Designing a nanobody against a bacterial nucleotidyltransferase

The target is a bacterial nucleotidyltransferase with this sequence: MSRLTNILAKLRAHEVELRERGVVHVAVFGSVVRSEHRADSDVDLFVDLTPKVADDFFAYAGIAADLEQIVGQEVDVARRDRLRAHVRPSAEAQAVYAF

The starting binder is a 125-residue nanobody (VHH): QVQLQESGGGLVQAGGSLRLSCAASGHLSRSAIIGWFRQAPGKEREFVGAILLSDGITSYADSVKDRFTISRDNAKNTVYLEMNNLKPEDTAVYYCAAQDPYSYYSDGPAAFAYWGQGTQVTVSS

Predicted complex (target, then binder):
Amino acid sequence: MSRLTNILAKLRAHEVELRERGVVHVAVFGSVVRSEHRADSDVDLFVDLTPKVADDFFAYAGIAADLEQIVGQEVDVARRDRLRAHVRPSAEAQAVYAF
Amino acid sequence: QVQLQESGGGLVQAGGSLRLSCAASGHLSRSAIIGWFRQAPGKEREFVGAILLSDGITSYADSVKDRFTISRDNAKNTVYLEMNNLKPEDTAVYYCAAQDPYSYYSDGPAAFAYWGQGTQVTVSS
Repeated sequence: MSRLTNILAKLRAHEVELRERGVVHVAVFGSVVRSEHRADSDVDLFVDLTPKVADDFFAYAGIAADLEQIVGQEVDVARRDRLRAHVRPSAEAQAVYAF
Repeated sequence: QVQLQESGGGLVQAGGSLRLSCAASGHLSRSAIIGWFRQAPGKEREFVGAILLSDGITSYADSVKDRFTISRDNAKNTVYLEMNNLKPEDTAVYYCAAQDPYSYYSDGPAAFAYWGQGTQVTVSS
């Protein structure tokens, strides 16, 4: 099972719990998707959040920590709507959504 | 497995500025929060502010909002607290702390698993 397929399976297995936390979407992007990663590379994730959770610093931080625990690897979590302007189009184009 | 060390404390006149550093040794998760707390004599530790290491978003206590700024330098594994327009009531021991990535995240000290030893800030009138 590829690293990407394994990560997606773990995220999908927790879809109900994550949606209850206010996660609307979660996607993998970056080197894992491009198959340019090393085994110890961080996993790049972006999320879409409900507005209430997006405005709550500790709720968002808790979601980021939960995603790292679910994936079982170090993750780089970002909000899709806060990706830098020169990064966002590429990230969105390459992204593979878990849900 | 994370050790934290504050530096930059000292004596400063009211209205002055001071920058504290929190140097981390060991590995910090990208989802980690580094917080700043302070404790005045005879009082409980109080939340000052925090930064999420993954994207640099910050949160501040109302009492220091607009006067204090938290920033990071990931290359140096260091977080800063820049304090401006200091007041005598800001006098305290200042601590940096890191939240356990598998605990309930909150602004309470019980949510933070790793603590520095503290640095004294004294603001004279």

Residues are numbered sequentially along each chain, not by an antibody scheme. All structures and binding effects described here are computed predictions, and none has been measured.

The site on the target centres on a helical surface, where aromatic F57, F58 and Y60 lie beside small A61, G62, A64 and A65. Charged residues border it, including D42, E68, E74, D76 and R82. The starting binder covers the hydrophobic part with I33 of CDR1, framework F47, several CDR2 residues and Y105 of CDR3, while its H27, S29, R30 and S31 meet the acidic border. Each variant is built on the current lead, the best design so far, and compared with it.

1. The substitution S103R lengthens a CDR3 residue that has no steady contact with the target. The variant's predicted affinity for the target is maintained. The arginine finds no lasting partner either, which probably explains why its charge makes little difference. The starting design remains the current lead.

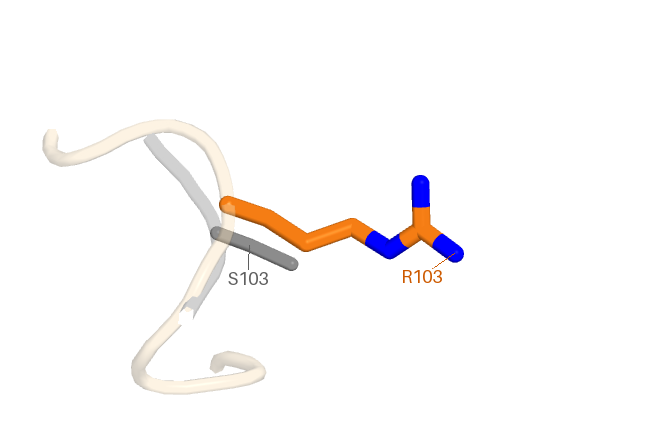
Close-up of S103R, with the old side chain in gray and the new one in orange; target residues, blue in close-ups, are too distant to be drawn here. These views use one predicted model apiece and draw its polar contacts as dashes; the text follows the consensus of the predictions, so the two can differ.

2. This variant combines R30M in CDR1, D55M and S59M in CDR2, and D107K in CDR3. Binder R30 forms salt bridges with target D42 and D76 and touches V75, while binder D55 hydrogen-bonds to and rests against target Y60. Binder S59 and D107 touch target F57 and F58, respectively. The model says these substitutions weaken the interface. It cannot place the variant reliably, so the new contacts are unknown. Methionine cannot reproduce the polar interactions of R30 or D55, a plausible cost, but no single substitution can be blamed. None is kept.

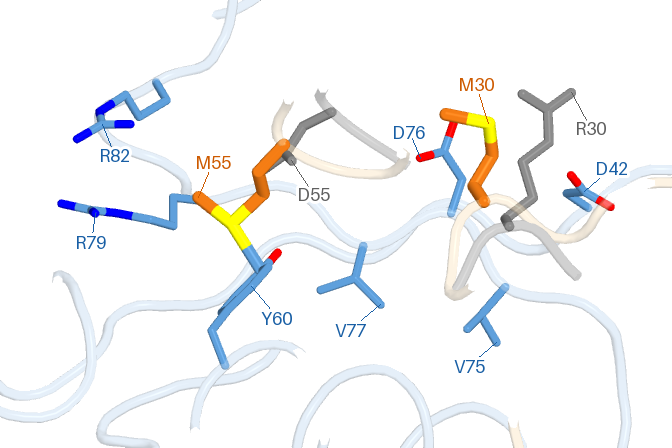
Close-up of R30M and D55M with target D42, Y60, V75, D76 and their neighbours.

3. I51M changes a CDR2 residue that only grazes target F57. Put simply, the binder is expected to stick to the target much as before. Methionine makes the same marginal contact, suggesting that this side chain contributes little directly to the interface. The current lead keeps I51.

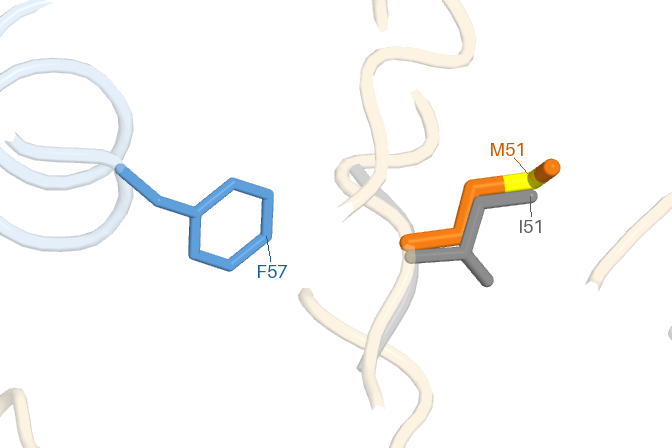
Close-up of I51M with target F57.

4. S29K in CDR1 is paired with A50M in CDR2. Binder S29 hydrogen-bonds to target E68, and binder A50 sits against target F57. Swapped into the current lead, the pair severely impairs predicted binding. No dependable structure of the complex emerges. Both substitutions put long side chains where short ones already reach the target, so crowding may outweigh any gain in charge attraction or hydrophobic area. Their effects cannot be separated, and both are dropped.

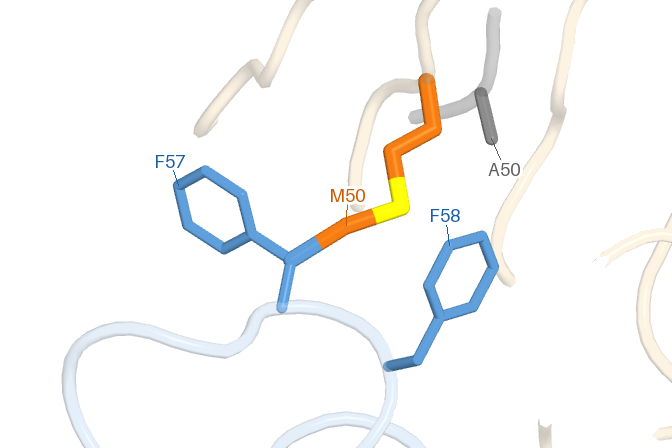
Close-up of A50M with target F57 and F58.

5. R30K exchanges one basic residue for another in CDR1, where the arginine pairs with target D42 and D76 and touches V75. The variant's computed affinity is about the same. Lysine lies against both target aspartates but forms a salt bridge only with D42, and the V75 contact is gone. A positive charge near this acidic patch may matter more than its exact geometry. R30 stays in the current lead.

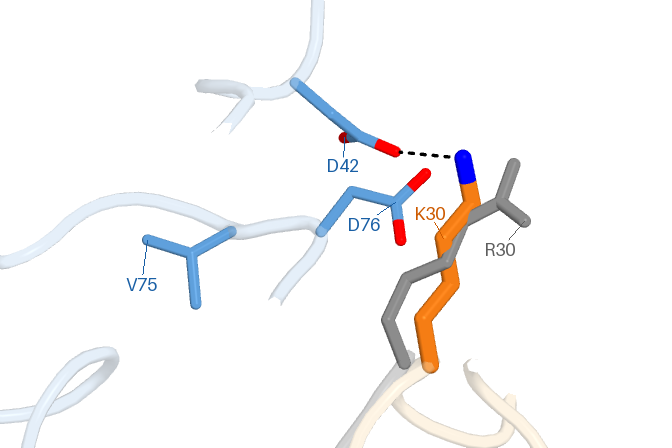
Close-up of R30K with target D42, V75 and D76.

6. This variant carries I51L and T58S in CDR2 with S103R and F112Y in CDR3. Binder I51 and T58 only brush target F57, and binder S103 and F112 have no steady target contact. The model says the combination strengthens the interface. Binder R103 now forms salt bridges with target E17 and D66, although it also approaches the like charge of target R21. Binder L51 and S58 still only brush target F57, binder Y112 grazes target F58, and binder I33 loses its contact with target A61. The salt bridges are a tempting explanation, but S103R alone neither formed them nor helped, so the gain belongs to the set. All four substitutions enter the current lead.

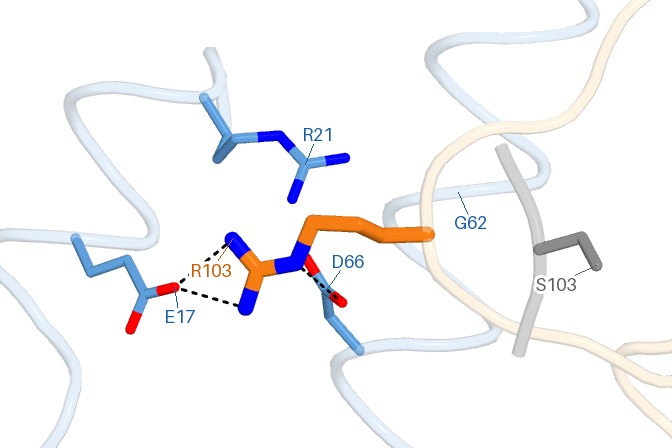
Close-up of S103R, with the old binder laid onto the new pose, beside target E17, R21, G62 and D66.

7. S31N in CDR1 comes with P101V in CDR3. Binder S31 nestles against target A64 and A65 and hydrogen-bonds to E68, and binder P101 also touches target A65. Put simply, the pair is predicted to make the binder stick much less tightly. N31 keeps the serine's contacts and binder I33 regains target A61, but V101 has no steady hold on the target. Losing proline's contact and backbone restraint may be costly, or asparagine may fit poorly so close to the helix. Neither substitution is kept.

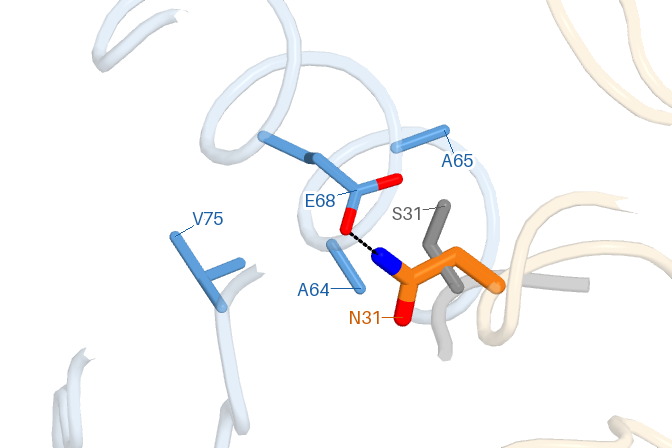
Close-up of S31N with target A64, A65, E68 and V75.

8. S31N is now combined with L52M and I57V in CDR2 and R103Y in CDR3. Binder S31 meets target A64, A65 and E68. Binder L52 and I57 both lie against target F57 and Y60, with the former also reaching A61 and the latter R82. Binder R103 pairs with target E17 and D66. Introduced into the current lead, these changes greatly impair modelled binding. The variant's placement is too uncertain to read contacts from. S31N has now appeared in two large losses, which casts suspicion on it without isolating it. The current lead is unchanged.

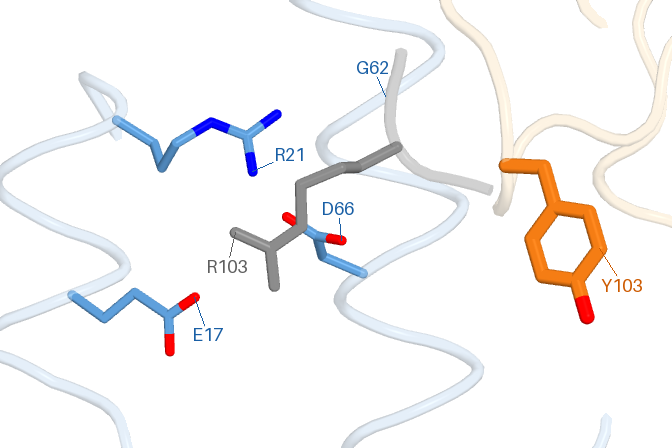
Close-up of R103Y, with the variant laid onto the earlier design's pose, beside target E17, R21, G62 and D66.

9. L51I restores the original CDR2 residue in place of a leucine that skims target F57. The variant's predicted affinity is maintained. Isoleucine skims the same ring. Elsewhere, binder I57 loses contact with target Y60, and binder R103 loses both its salt bridge to target E17 and its unfavorable closeness to R21, changes that may partly cancel. Position 51 again seems tolerant of similar hydrophobic residues. The current lead retains L51.

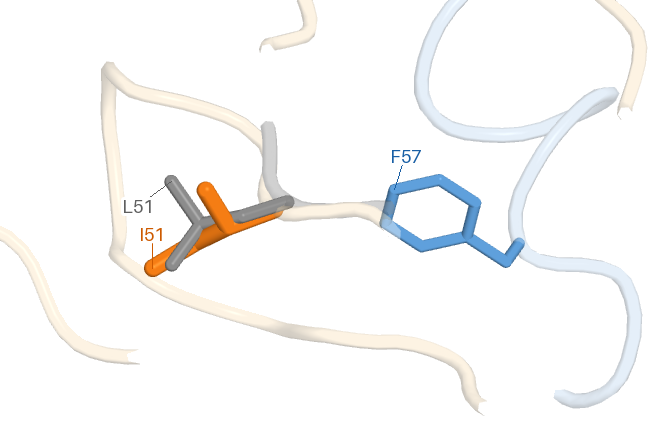
Close-up of L51I with target F57.

10. I57S replaces a CDR2 isoleucine that rests against target F57, Y60 and R82. The model says I57S strengthens the interface. Serine touches those residues only lightly. Binder I33 regains target A61 and binder Y102 reaches target Q69, while binder R103 loses both salt bridges and its proximity to target R21. A small polar residue may suit the neighbourhood of target R82 better, or let the loops settle differently. The result also suggests that the R103 salt bridges are dispensable. I57S is carried forward.

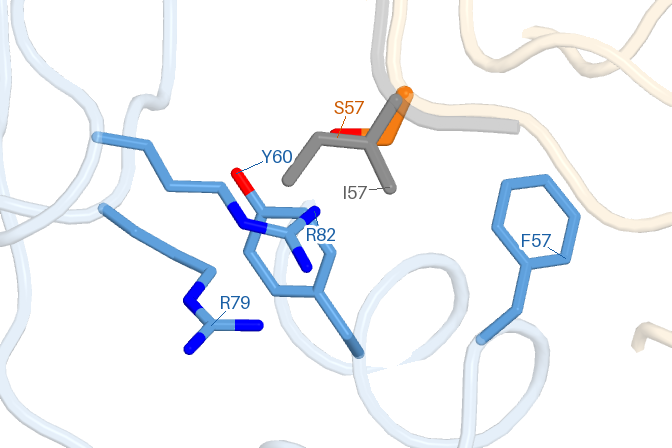
Close-up of I57S with target F57, Y60, R79 and R82.

11. L51I and S58A alter two CDR2 residues that each make only glancing contact with target F57. Put simply, the pair is expected to make the binder stick more tightly. Both new residues remain at the margin, but binder S54 gains contacts with target D76 and V77, and binder R30 settles against target D76. Binder S31 and I33 lose their contacts with target A65 and A61, respectively. The benefit may be indirect, through a shift toward the target's strand. L51I alone was neutral in the previous lead, which points to S58A or to the combination. Both are kept.

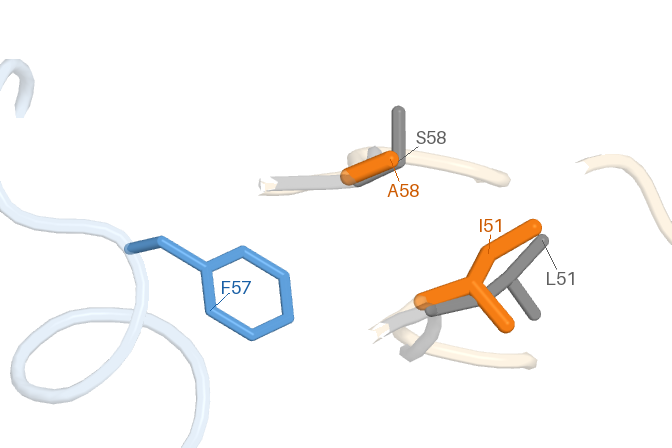
Close-up of L51I and S58A with target F57.

12. D107Y puts an aromatic ring in CDR3 where aspartate lies against target F58. Swapped into the current lead, it sharply impairs predicted binding. Tyrosine still touches target F58, and binder I33 regains target A61. However, packing is lost between binder S31 and target E68, binder A50 and target F58, and binder S54 and target D76. The larger ring probably nudges the binder out of its fit, even though pairing two aromatics looks attractive locally. D107 stays.

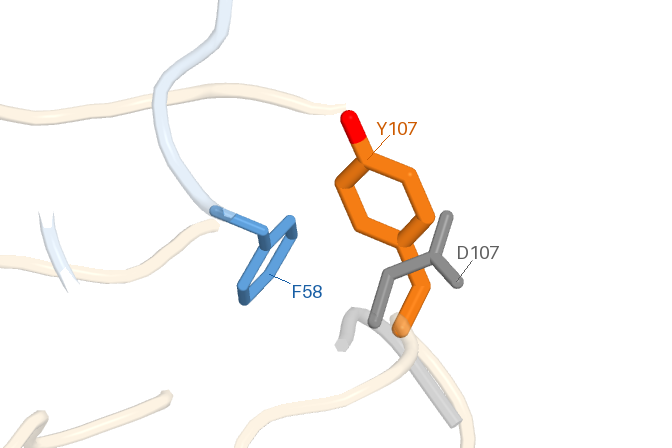
Close-up of D107Y with target F58.

13. This variant joins R30S and S31A in CDR1 to L52F and A58G in CDR2. Binder R30 lies against target D76, and binder S31 touches target A64 and hydrogen-bonds to E68. Binder L52 contacts target F57, Y60, A61 and A64, while binder A58 grazes target F57. The variant's computed affinity decreases greatly. S30 hydrogen-bonds to target D42 and D76, A31 retains only target A64, and F52 and G58 keep their predecessors' partners. Binder S54, D55 and S57 lose packing against target D76, A78 and F57, respectively, though binder I33 regains target A61. The lost charge, missing hydroxyl, bulkier ring and more flexible backbone could each contribute. All four substitutions are discarded.

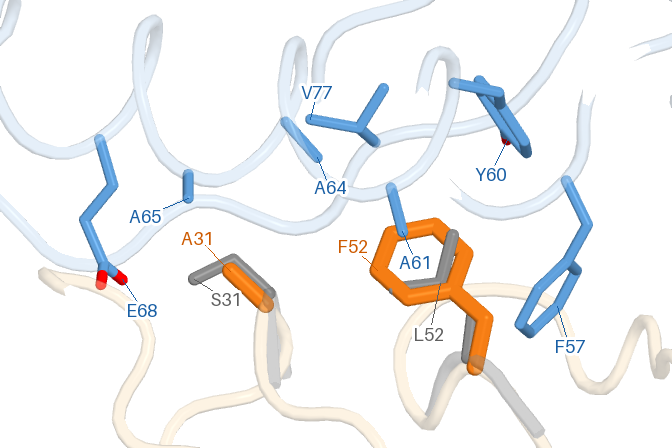
Close-up of L52F and S31A with target residues including F57, Y60, A61, A64 and E68.

14. L52I in CDR2 is paired with Y105S in CDR3. Binder L52 fits among target F57, Y60, A61 and A64, and binder Y105 covers target A61, G62 and A65. The model says the pair greatly weakens the interface. I52 no longer reaches target A64, and S105 touches only target F58. Binder I33 trades target F57 and F58 for A61, and binder S31 loses packing against target E68. Serine probably cannot cover the flat alanine and glycine surface as a ring does, though isoleucine's different branching may also matter. Neither substitution is kept.

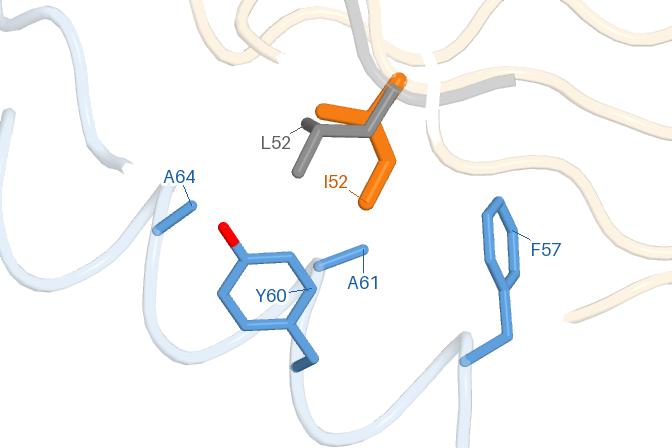
Close-up of L52I with target F57, Y60, A61 and A64.

15. A111S adds a hydroxyl to a CDR3 residue with no lasting target contact. Put simply, it is predicted to make the binder stick more tightly. Serine makes no steady contact either. Elsewhere, binder S31 gains a hydrogen bond to the backbone of target A64, binder S57 meets target Y60, and binder P101 meets target A65, while binder A50 loses target F58. An effect on the shape of CDR3 is possible, but the contacts do not show how the gain arises. A111S joins the current lead.

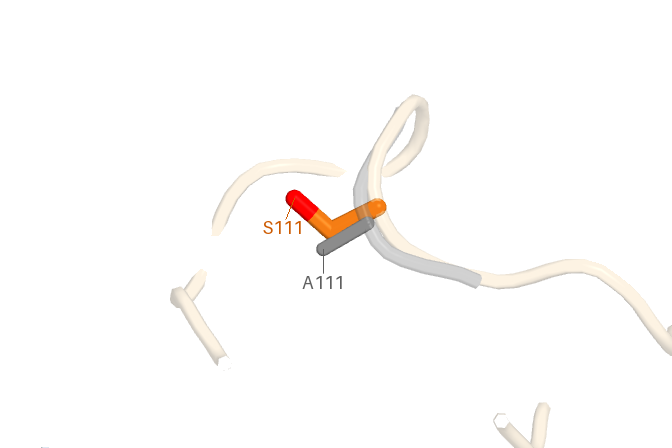
Close-up of A111S, with no target residue near enough to be drawn.

16. S29Q lengthens the CDR1 side chain that hydrogen-bonds to target E68. Placed in the current lead, it strongly impairs modelled binding. Glutamine touches E68 without making the hydrogen bond, and the contacts just gained by binder S31, S57 and P101 disappear. Serine's short reach probably positions its hydroxyl well while letting CDR1 lie close to the target, a reading that also fits the loss in the variant containing S29K. S29 is retained.

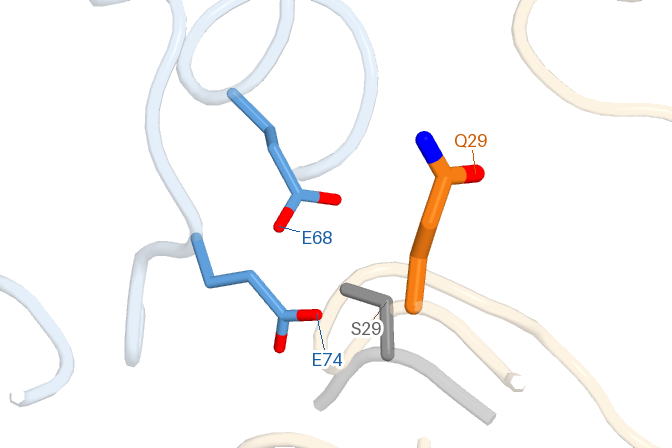
Close-up of S29Q with target E68 and E74.

The best design overall is variant 15, which is predicted to bind far better than the start and has a confidently modelled interface. Its net substitutions are I57S, T58A, S103R, A111S and F112Y, with position 51 back at isoleucine.

Its sequence is: QVQLQESGGGLVQAGGSLRLSCAASGHLSRSAIIGWFRQAPGKEREFVGAILLSDGSASYADSVKDRFTISRDNAKNTVYLEMNNLKPEDTAVYYCAAQDPYRYYSDGPASYAYWGQGTQVTVSS

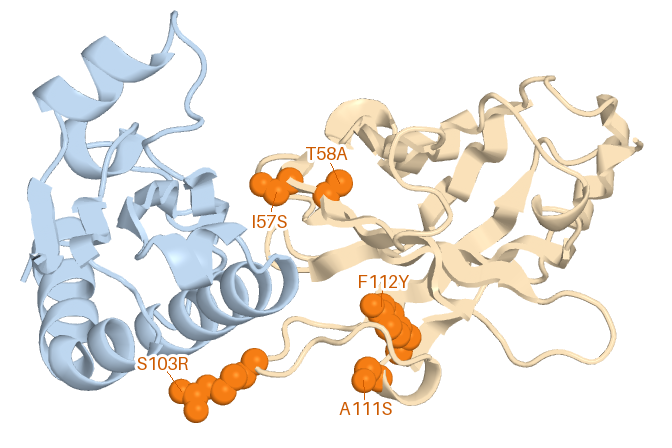
The whole final complex, with the target in pale blue, the binder in pale orange and side chains that differ from the start as orange spheres.

Against this target, the predictions favor a closely fitted hydrophobic core. Binder I33, F47, A50 and L52 cover the surface around target F57, F58 and Y60, while binder Y105 and P101 lie over the helix's small residues. Leucine at 52, proline at 101 and a broad ring at 105 are the safest choices, although each was changed only alongside other positions.

Around that core, the predictions favor short polar side chains and complementary charges. In the final model, binder S29 and S31 hydrogen-bond to target E68, and binder H27 to target E74. Binder S54, D55 and S57 hydrogen-bond to the target's V77 backbone, Y60 and R82, respectively. Either arginine or lysine at binder position 30 suits the target's D42 and D76 patch. Binder R103 again pairs with target E17 and D66, but those bridges come and go between models and seem secondary.

The main thing the predictions discourage is added bulk where a short residue already meets the target, most clearly glutamine at binder position 29 and tyrosine at 107. They favor preserving the core and the CDR1 hydrogen bonds while making small changes at the edge of the interface or just outside it, such as serine at binder positions 57 and 111.